# Reading a nanobody interface on a bacterial KTSC domain

Target, a bacterial KTSC domain-containing protein: MEVYMNLGRGSGVAAYEIGQGAITVQFKDGAMYLYNNQSAGQANIIEMQRLARAGQGLNSFISRVVRKAYAEKLR

Starting nanobody: QVQLVESGGGLVQVGGSLRLSCVVSGSISSIYSTGWYRQAPGKRREMVADIFSSGMTDYAGSVKGRFTISRDNAKKTSYLQMNNVKPEDTGVYYCRLITARVYWGQGTQVTVSS

Predicted structure:
Amino acid sequence: MEVYMNLGRGSGVAAYEIGQGAITVQFKDGAMYLYNNQSAGQANIIEMQRLARAGQGLNSFISRVVRKAYAEKLR
Amino acid sequence: QVQLVESGGGLVQVGGSLRLSCVVSGSISSIYSTGWYRQAPGKRREMVADIFSSGMTDYAGSVKGRFTISRDNAKKTSYLQMNNVKPEDTGVYYCRLITARVYWGQGTQVTVSS
């Protein structure tokens, strides 16, 4: 897991881990979700990975575009 | 194709120690996380410990200071060192692997006796 920089302030995302065709996202409430190409689509996974590395916009993108398209709730 | 093989479970006396191992076989990404989860009779499966690809660890409060998770990337193996075990540590312990998918082992029984 890497700490999400949260440059936009107020994000509910705490940390992330980028994998091949996948991203795991941990939220500040402790919930953790795995997203992958199969659950969210390749275009969305690529964008999530980009936003995670940028430290801005990831939570908004999840809330508006990806929504509930996680592969598994881990925690 | 990916398989998790757990070992090291069994009987252990209160206050004793036990080491669980989880060996990953098959082709996986070089970036992965592993964890140990447990389920006691009549209870839900609960997180015990996680070790992430970065090497960062996280523990359930009930095991902090007693259990240690570690990983040998060359052997694709994770370990759970259980020290000072208590009766409430009794249960089935499952290895979990996270890549682009989630994999579970079959579980290994740990029984703490007085």

The site lies mostly on target strands, with hydrophobic Met32, Leu34 and Leu74 and charged Glu17, Glu72 and Arg75. Numbering is sequential along each chain, with no antibody scheme applied. Nothing here is measured in a lab: structures and outcomes alike are computed.

Mutations are always in the nanobody, and each mutant is compared with the parent sequence, meaning the best design so far.

## CDR1 and the surrounding contacts

Take p.Ser30His + p.Tyr32Phe, at CDR1 positions that have no steady target contact. The prediction is a better binder, and both mutations enter the parent sequence. The pose shifts: His30 hydrogen-bonds to target Glu17 and rests against Gly19, while Phe32 lies across target Glu17, Ile18, Ala22, Thr24 and Leu34. Nanobody Arg96 gains a salt bridge to target Glu72, and Asp50 loses its bridge to target Arg75. A ring without a hydroxyl may be easier to bury, but the two mutations cannot be separated here.

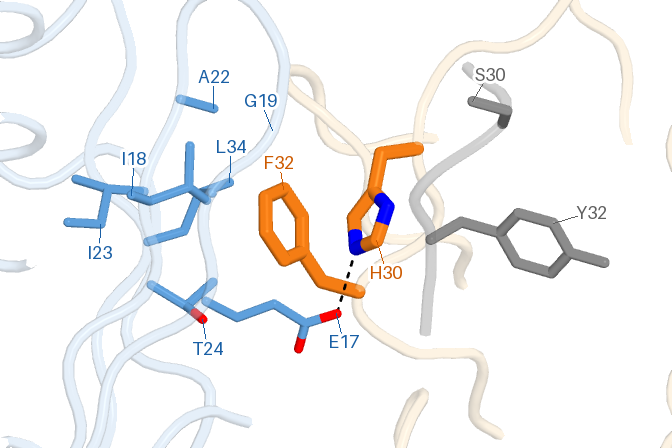
p.Ser30His + p.Tyr32Phe near target Glu17, Gly19, Ala22 and Leu34, with old side chains gray, new ones orange and target residues blue. Throughout, dashed lines are the polar contacts of just the one model drawn; the discussion ignores those that don't recur across predictions.

In CDR3, p.Ile98Leu changes a residue packed against target Leu34 and Leu74. The computed verdict is an impaired binder. Leucine reaches the same partners, but nanobody Phe52 and Met56 lose their packing against target Arg75. Moving the side chain's branch point probably alters how the whole nanobody sits.

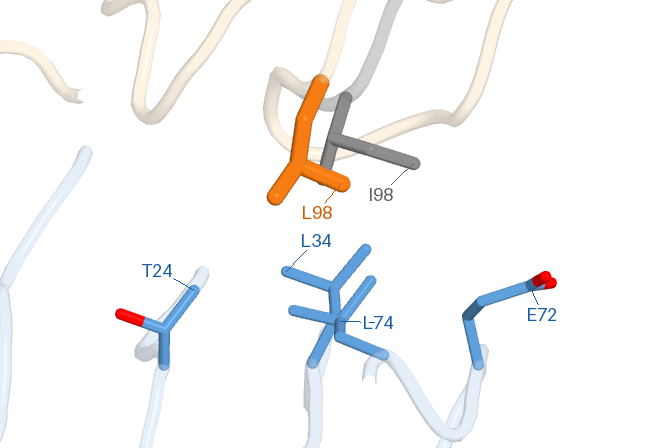
p.Ile98Leu beside target Leu34 and Leu74.

Next, p.Ser53Gly removes a CDR2 hydroxyl that hydrogen-bonds to target Glu17. Relative to the parent sequence, this is predicted to be detrimental. Glycine makes no steady contact, so the carboxylate loses a donor, and the loop may also become looser.

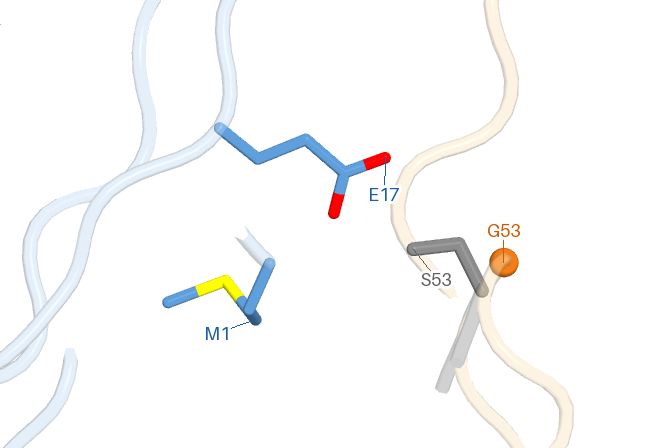
p.Ser53Gly near target Met1 and Glu17.

With p.Phe32Tyr + p.Val102Ile, the ring spanning target Glu17 to Leu34 changes along with a CDR3 valine resting on target Glu72. This one comes out as a far worse predicted binder, with no reliable pose. Burying a hydroxyl or enlarging the valine could each be costly. The starting design docks with Tyr32, though, so tyrosine alone need not explain it.

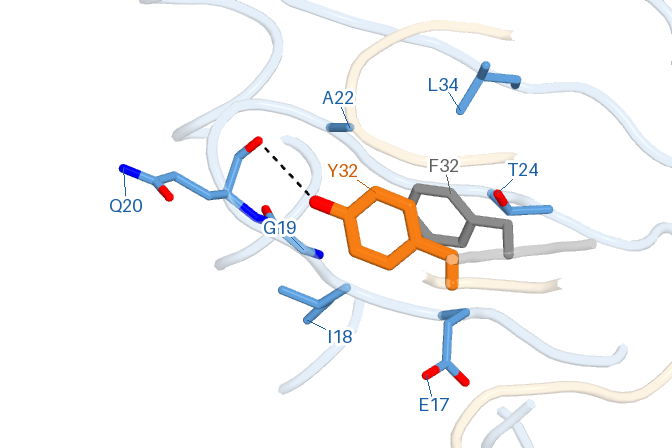
p.Phe32Tyr near target Glu17, Ala22, Thr24 and Leu34.

The mutation p.Ser54Gln lengthens a CDR2 residue that has no steady contact in the parent sequence. The predicted verdict is an equivalent binder, and Ser54 stays. Gln54 leans on target Met1 and hydrogen-bonds to its backbone, but holding a presumably mobile chain end may be worth little.

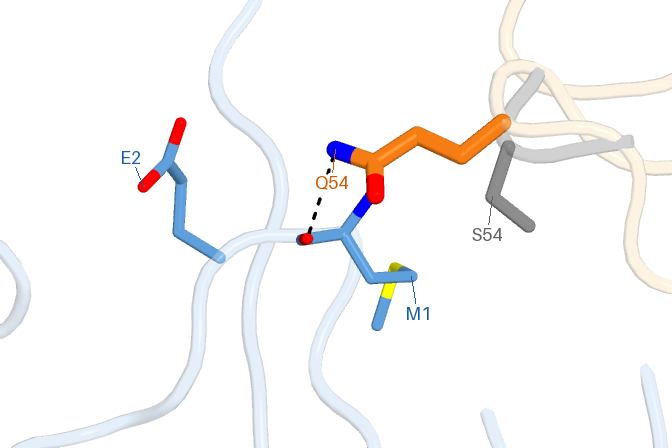
p.Ser54Gln beside target Met1 and Glu2.

In p.Asp50Thr + p.Ile98Gln, the old CDR2 aspartate only grazes target Leu74, while the isoleucine sits against target Leu34 and Leu74. The pair is expected to be severely detrimental to binding, and no dependable pose emerges. A polar amide between two leucines is a plausible culprit, although Thr50 may contribute.

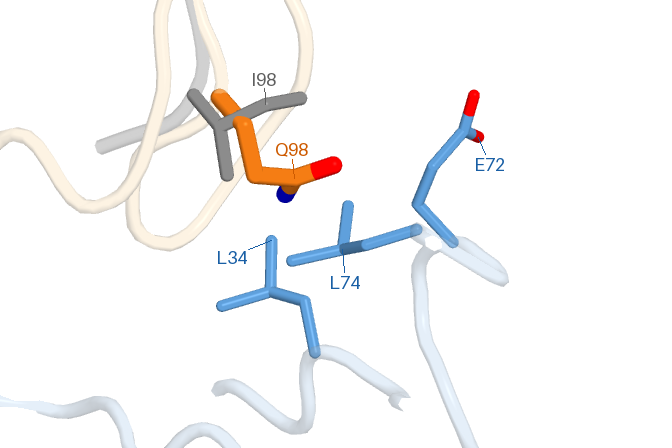
p.Ile98Gln laid onto the earlier design's pose, near target Leu34, Glu72 and Leu74.

Then p.Phe32Ser takes away the ring covering target Ile18, Ala22, Thr24 and Leu34. Binding is predicted to get worse. Ser32 touches only target Glu17, and the nanobody's CDR2 trades packing on target Arg75 for Met1. This single mutation suggests that the ring's broad coverage helps set the pose.

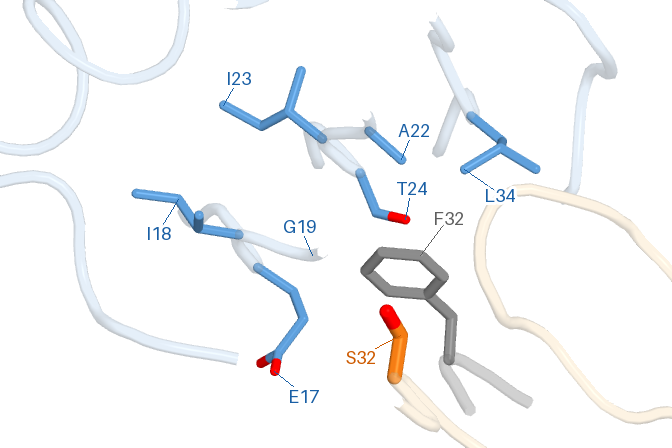
p.Phe32Ser near target Glu17, Ile18, Ala22, Thr24 and Leu34.

## CDR3 and the neighboring CDR1 edge

The mutation p.Ala100Phe enlarges a residue whose contact is a backbone hydrogen bond to target Asn36. The computed verdict is a badly impaired binder. That bond survives, but the ring gains no steady packing, and nanobody Ile98 loses target Leu34. The extra bulk may push CDR3 out of its seat.

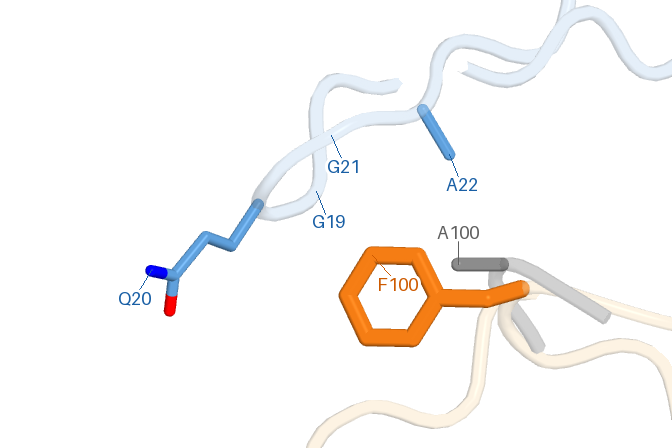
p.Ala100Phe beside target Gly19, Gln20, Gly21 and Ala22.

With p.Arg96Tyr, the nanobody replaces the side chain that forms a salt bridge with target Glu72. This is predicted to be strongly detrimental, and the complex has no trustworthy pose. Tyrosine offers neither arginine's charge nor its flexible reach, which likely matters beside a carboxylate.

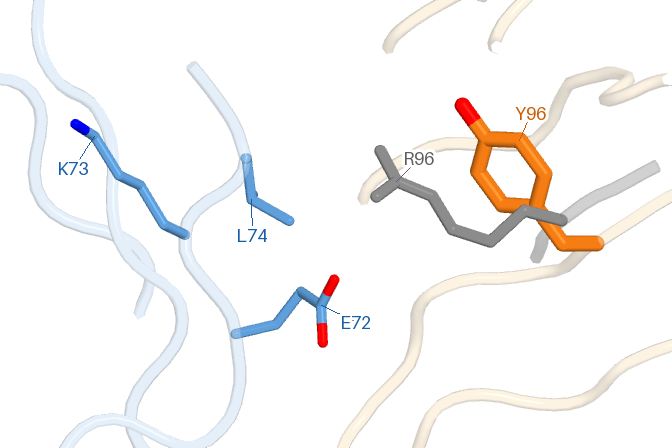
p.Arg96Tyr near target Glu72, Lys73 and Leu74.

Back at the backbone bond to target Asn36, p.Ala100Leu tries an aliphatic side chain. The prediction is a worse binder. Leu100 keeps the bond and adds packing on target Gly21 and Ala22, yet nanobody Phe52 and Met56 come off target Arg75. Together with phenylalanine, this suggests that a larger residue here disturbs contacts elsewhere.

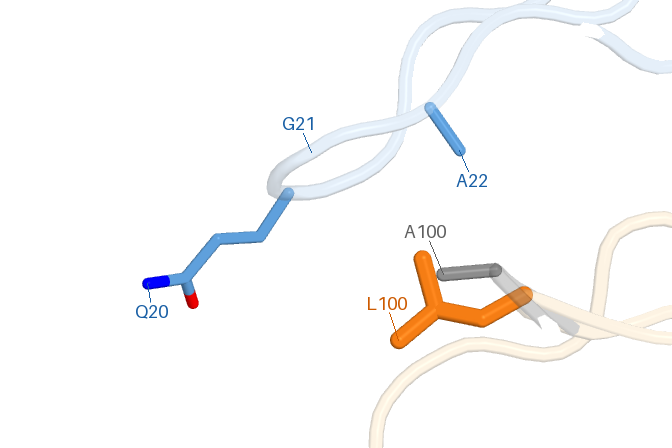
p.Ala100Leu beside target Gln20, Gly21 and Ala22.

In CDR1, p.His30Gln replaces the ring that hydrogen-bonds to target Glu17 and touches Gly19. The verdict is an impaired binder, as modelled. Gln30 bonds to the backbone of target Ile18 instead, and the bridge from nanobody Arg96 to target Glu72 disappears. Histidine seems to supply a mix of shape and hydrogen bonding that the amide cannot match.

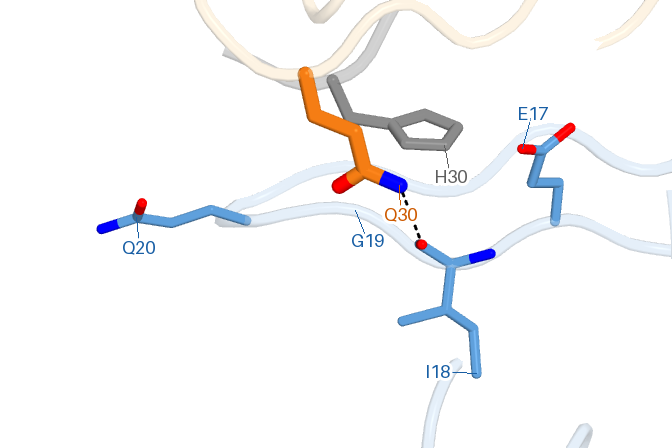
p.His30Gln near target Glu17, Ile18 and Gly19.

## Around target Glu72, Leu74 and Arg75, and across to Glu17

The mutation p.Met56Asp puts a charge where a CDR2 methionine lies against target Arg75. It is predicted to be beneficial, and Asp56 joins the parent sequence. The aspartate forms a salt bridge with that arginine, which already pairs with nanobody Asp58. Charge complementarity apparently offers more here than nonpolar contact.

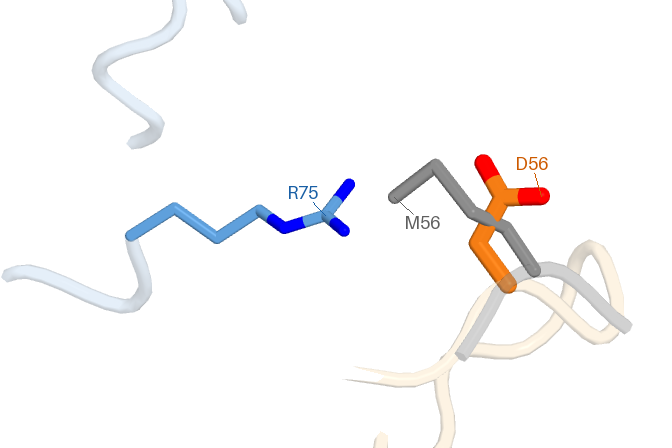
p.Met56Asp beside target Arg75.

The mutant p.Ile98Leu + p.Val102Leu alters the CDR3 residues packed against target Leu34 and Leu74, and against target Glu72, respectively. The result is a far worse predicted binder. Leu98 keeps only target Leu74, Leu102 scarcely reaches target Glu72, and the nanobody's Arg96 bridge is lost. Leu98 alone does less harm in an earlier parent sequence, so Leu102 may add damage, though it is never tested alone.

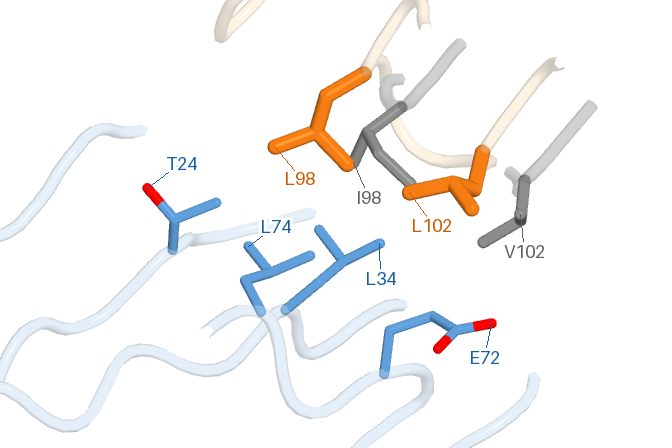
p.Ile98Leu + p.Val102Leu near target Leu34, Glu72 and Leu74.

In p.Ser53Tyr + p.Arg101Phe, the serine donates a hydrogen bond to target Glu17, and the CDR3 arginine just brushes target Asn36. The predicted verdict is an impaired binder. Tyr53 packs against target Glu17 without that bond, while Phe101 only skims target Asn36 and Gln38. The lost bond fits the glycine result, but either mutation could be responsible.

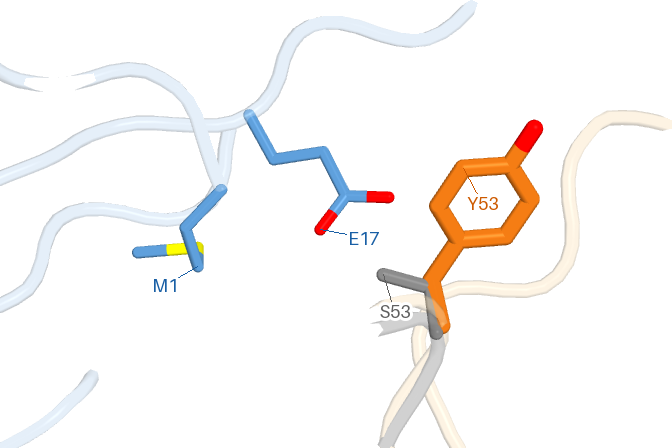
p.Ser53Tyr near target Met1 and Glu17.

Next is p.Asp50Gln, at a residue making only glancing contact with target Leu74. Relative to the parent sequence, it is expected to benefit binding, and it is carried forward. Gln50 hydrogen-bonds to the backbone of target Leu74. Glutamine is longer and can donate a hydrogen bond, which probably suits this strand better than a short carboxylate.

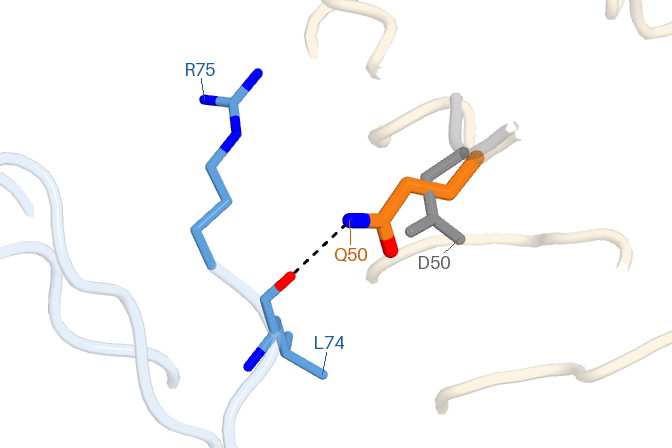
p.Asp50Gln beside target Leu74 and Arg75.

The mutation p.Ile31Arg changes a CDR1 residue that hardly meets target Glu17. The prediction is a far worse binder, without a credible pose. The nearby opposite charge is evidently not enough, and the contacts do not explain the loss. Ile31 may support the loop that presents nanobody His30 and Phe32.

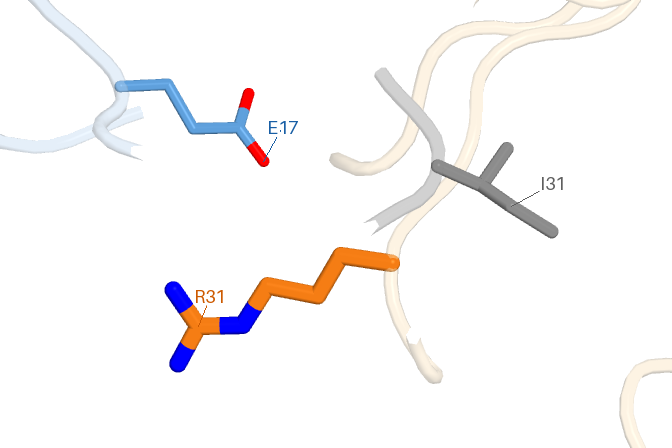
p.Ile31Arg laid onto the earlier design's pose, near target Glu17.

## The CDR2 aromatic and the CDR3 tip

With p.Phe52Ile, an aliphatic side chain replaces a ring packed against target Met32, Leu74 and Arg75. The computed verdict is a severely impaired binder. Ile52 retains target Met32 and Arg75 but loses Leu74. It likely lacks the reach and flat face needed to span this patch.

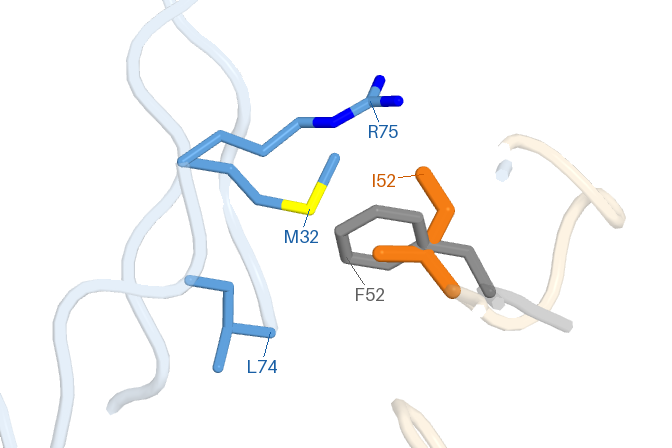
p.Phe52Ile among target Met32, Leu74 and Arg75.

Against the same three target residues, p.Phe52Trp tries a larger ring. This is predicted to be detrimental to binding. Trp52 keeps those partners, but the salt bridge from nanobody Asp56 to target Arg75 is lost. The indole may displace the arginine, so size appears to matter as well as aromaticity.

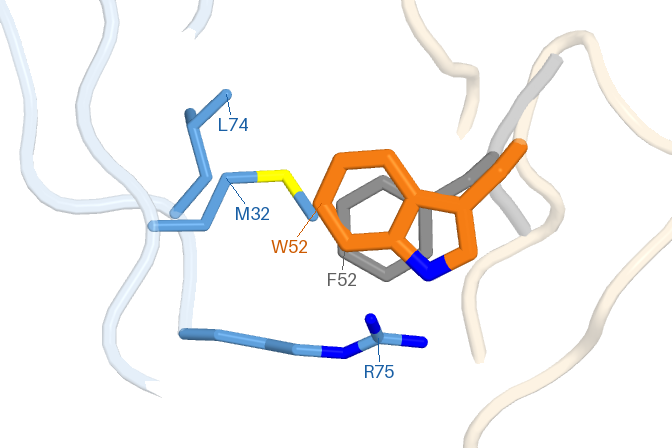
p.Phe52Trp among target Met32, Leu74 and Arg75.

The mutation p.Ala100Phe returns, now alongside Gln50 and Asp56, at the residue whose backbone bonds to target Asn36. Again the prediction is a far worse binder. The bond persists and the contacts show no clear cause, though the result agrees with both earlier enlargements at this position.

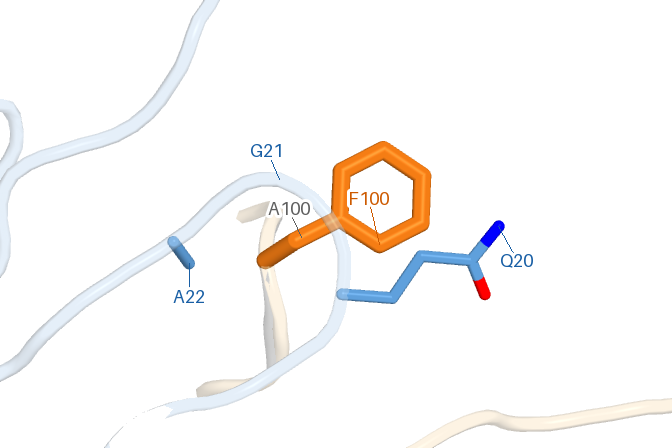
p.Ala100Phe beside target Gln20, Gly21 and Ala22.

## What this target wants

The best design carries p.Ser30His + p.Tyr32Phe + p.Asp50Gln + p.Met56Asp. It has a confidently modelled interface and is predicted to bind far better than the start.

Final nanobody: QVQLVESGGGLVQVGGSLRLSCVVSGSISHIFSTGWYRQAPGKRREMVAQIFSSGDTDYAGSVKGRFTISRDNAKKTSYLQMNNVKPEDTGVYYCRLITARVYWGQGTQVTVSS

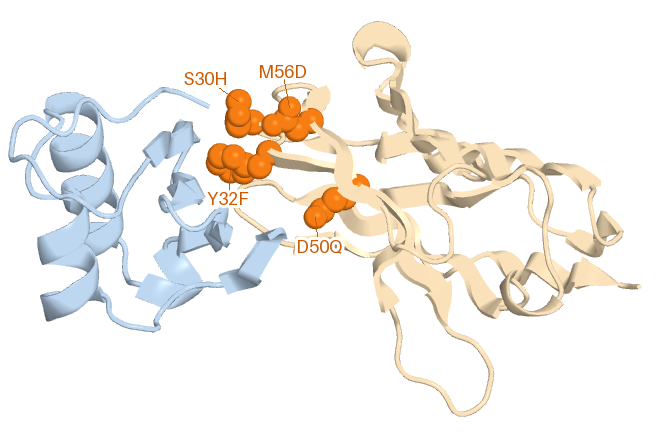
The whole final complex, with the target pale blue, the nanobody pale orange and side chains that differ from the start as orange spheres.

The predictions favor closely fitted hydrophobic side chains: nanobody Phe32 over target Ala22, Thr24 and Leu34, Ile98 against target Leu34 and Leu74, and Phe52 across target Met32, Leu74 and Arg75.

Around these, they favor matched polar partners. Nanobody His30 and Ser53 hydrogen-bond to target Glu17, Gln50 reaches the backbone of target Leu74, Arg96 pairs with target Glu72, and Asp56 joins the untested Asp58 at target Arg75.

They disfavor bulk at nanobody position 100, arginine at 31, loss of the charge at 96, and reshaping of Phe32, Phe52 or Ile98. Val102 looks safest left alone, though that evidence comes only from double mutants. Extra contacts are not enough by themselves: reaching target Met1 brings no predicted gain, and new packing can come at the cost of contacts elsewhere.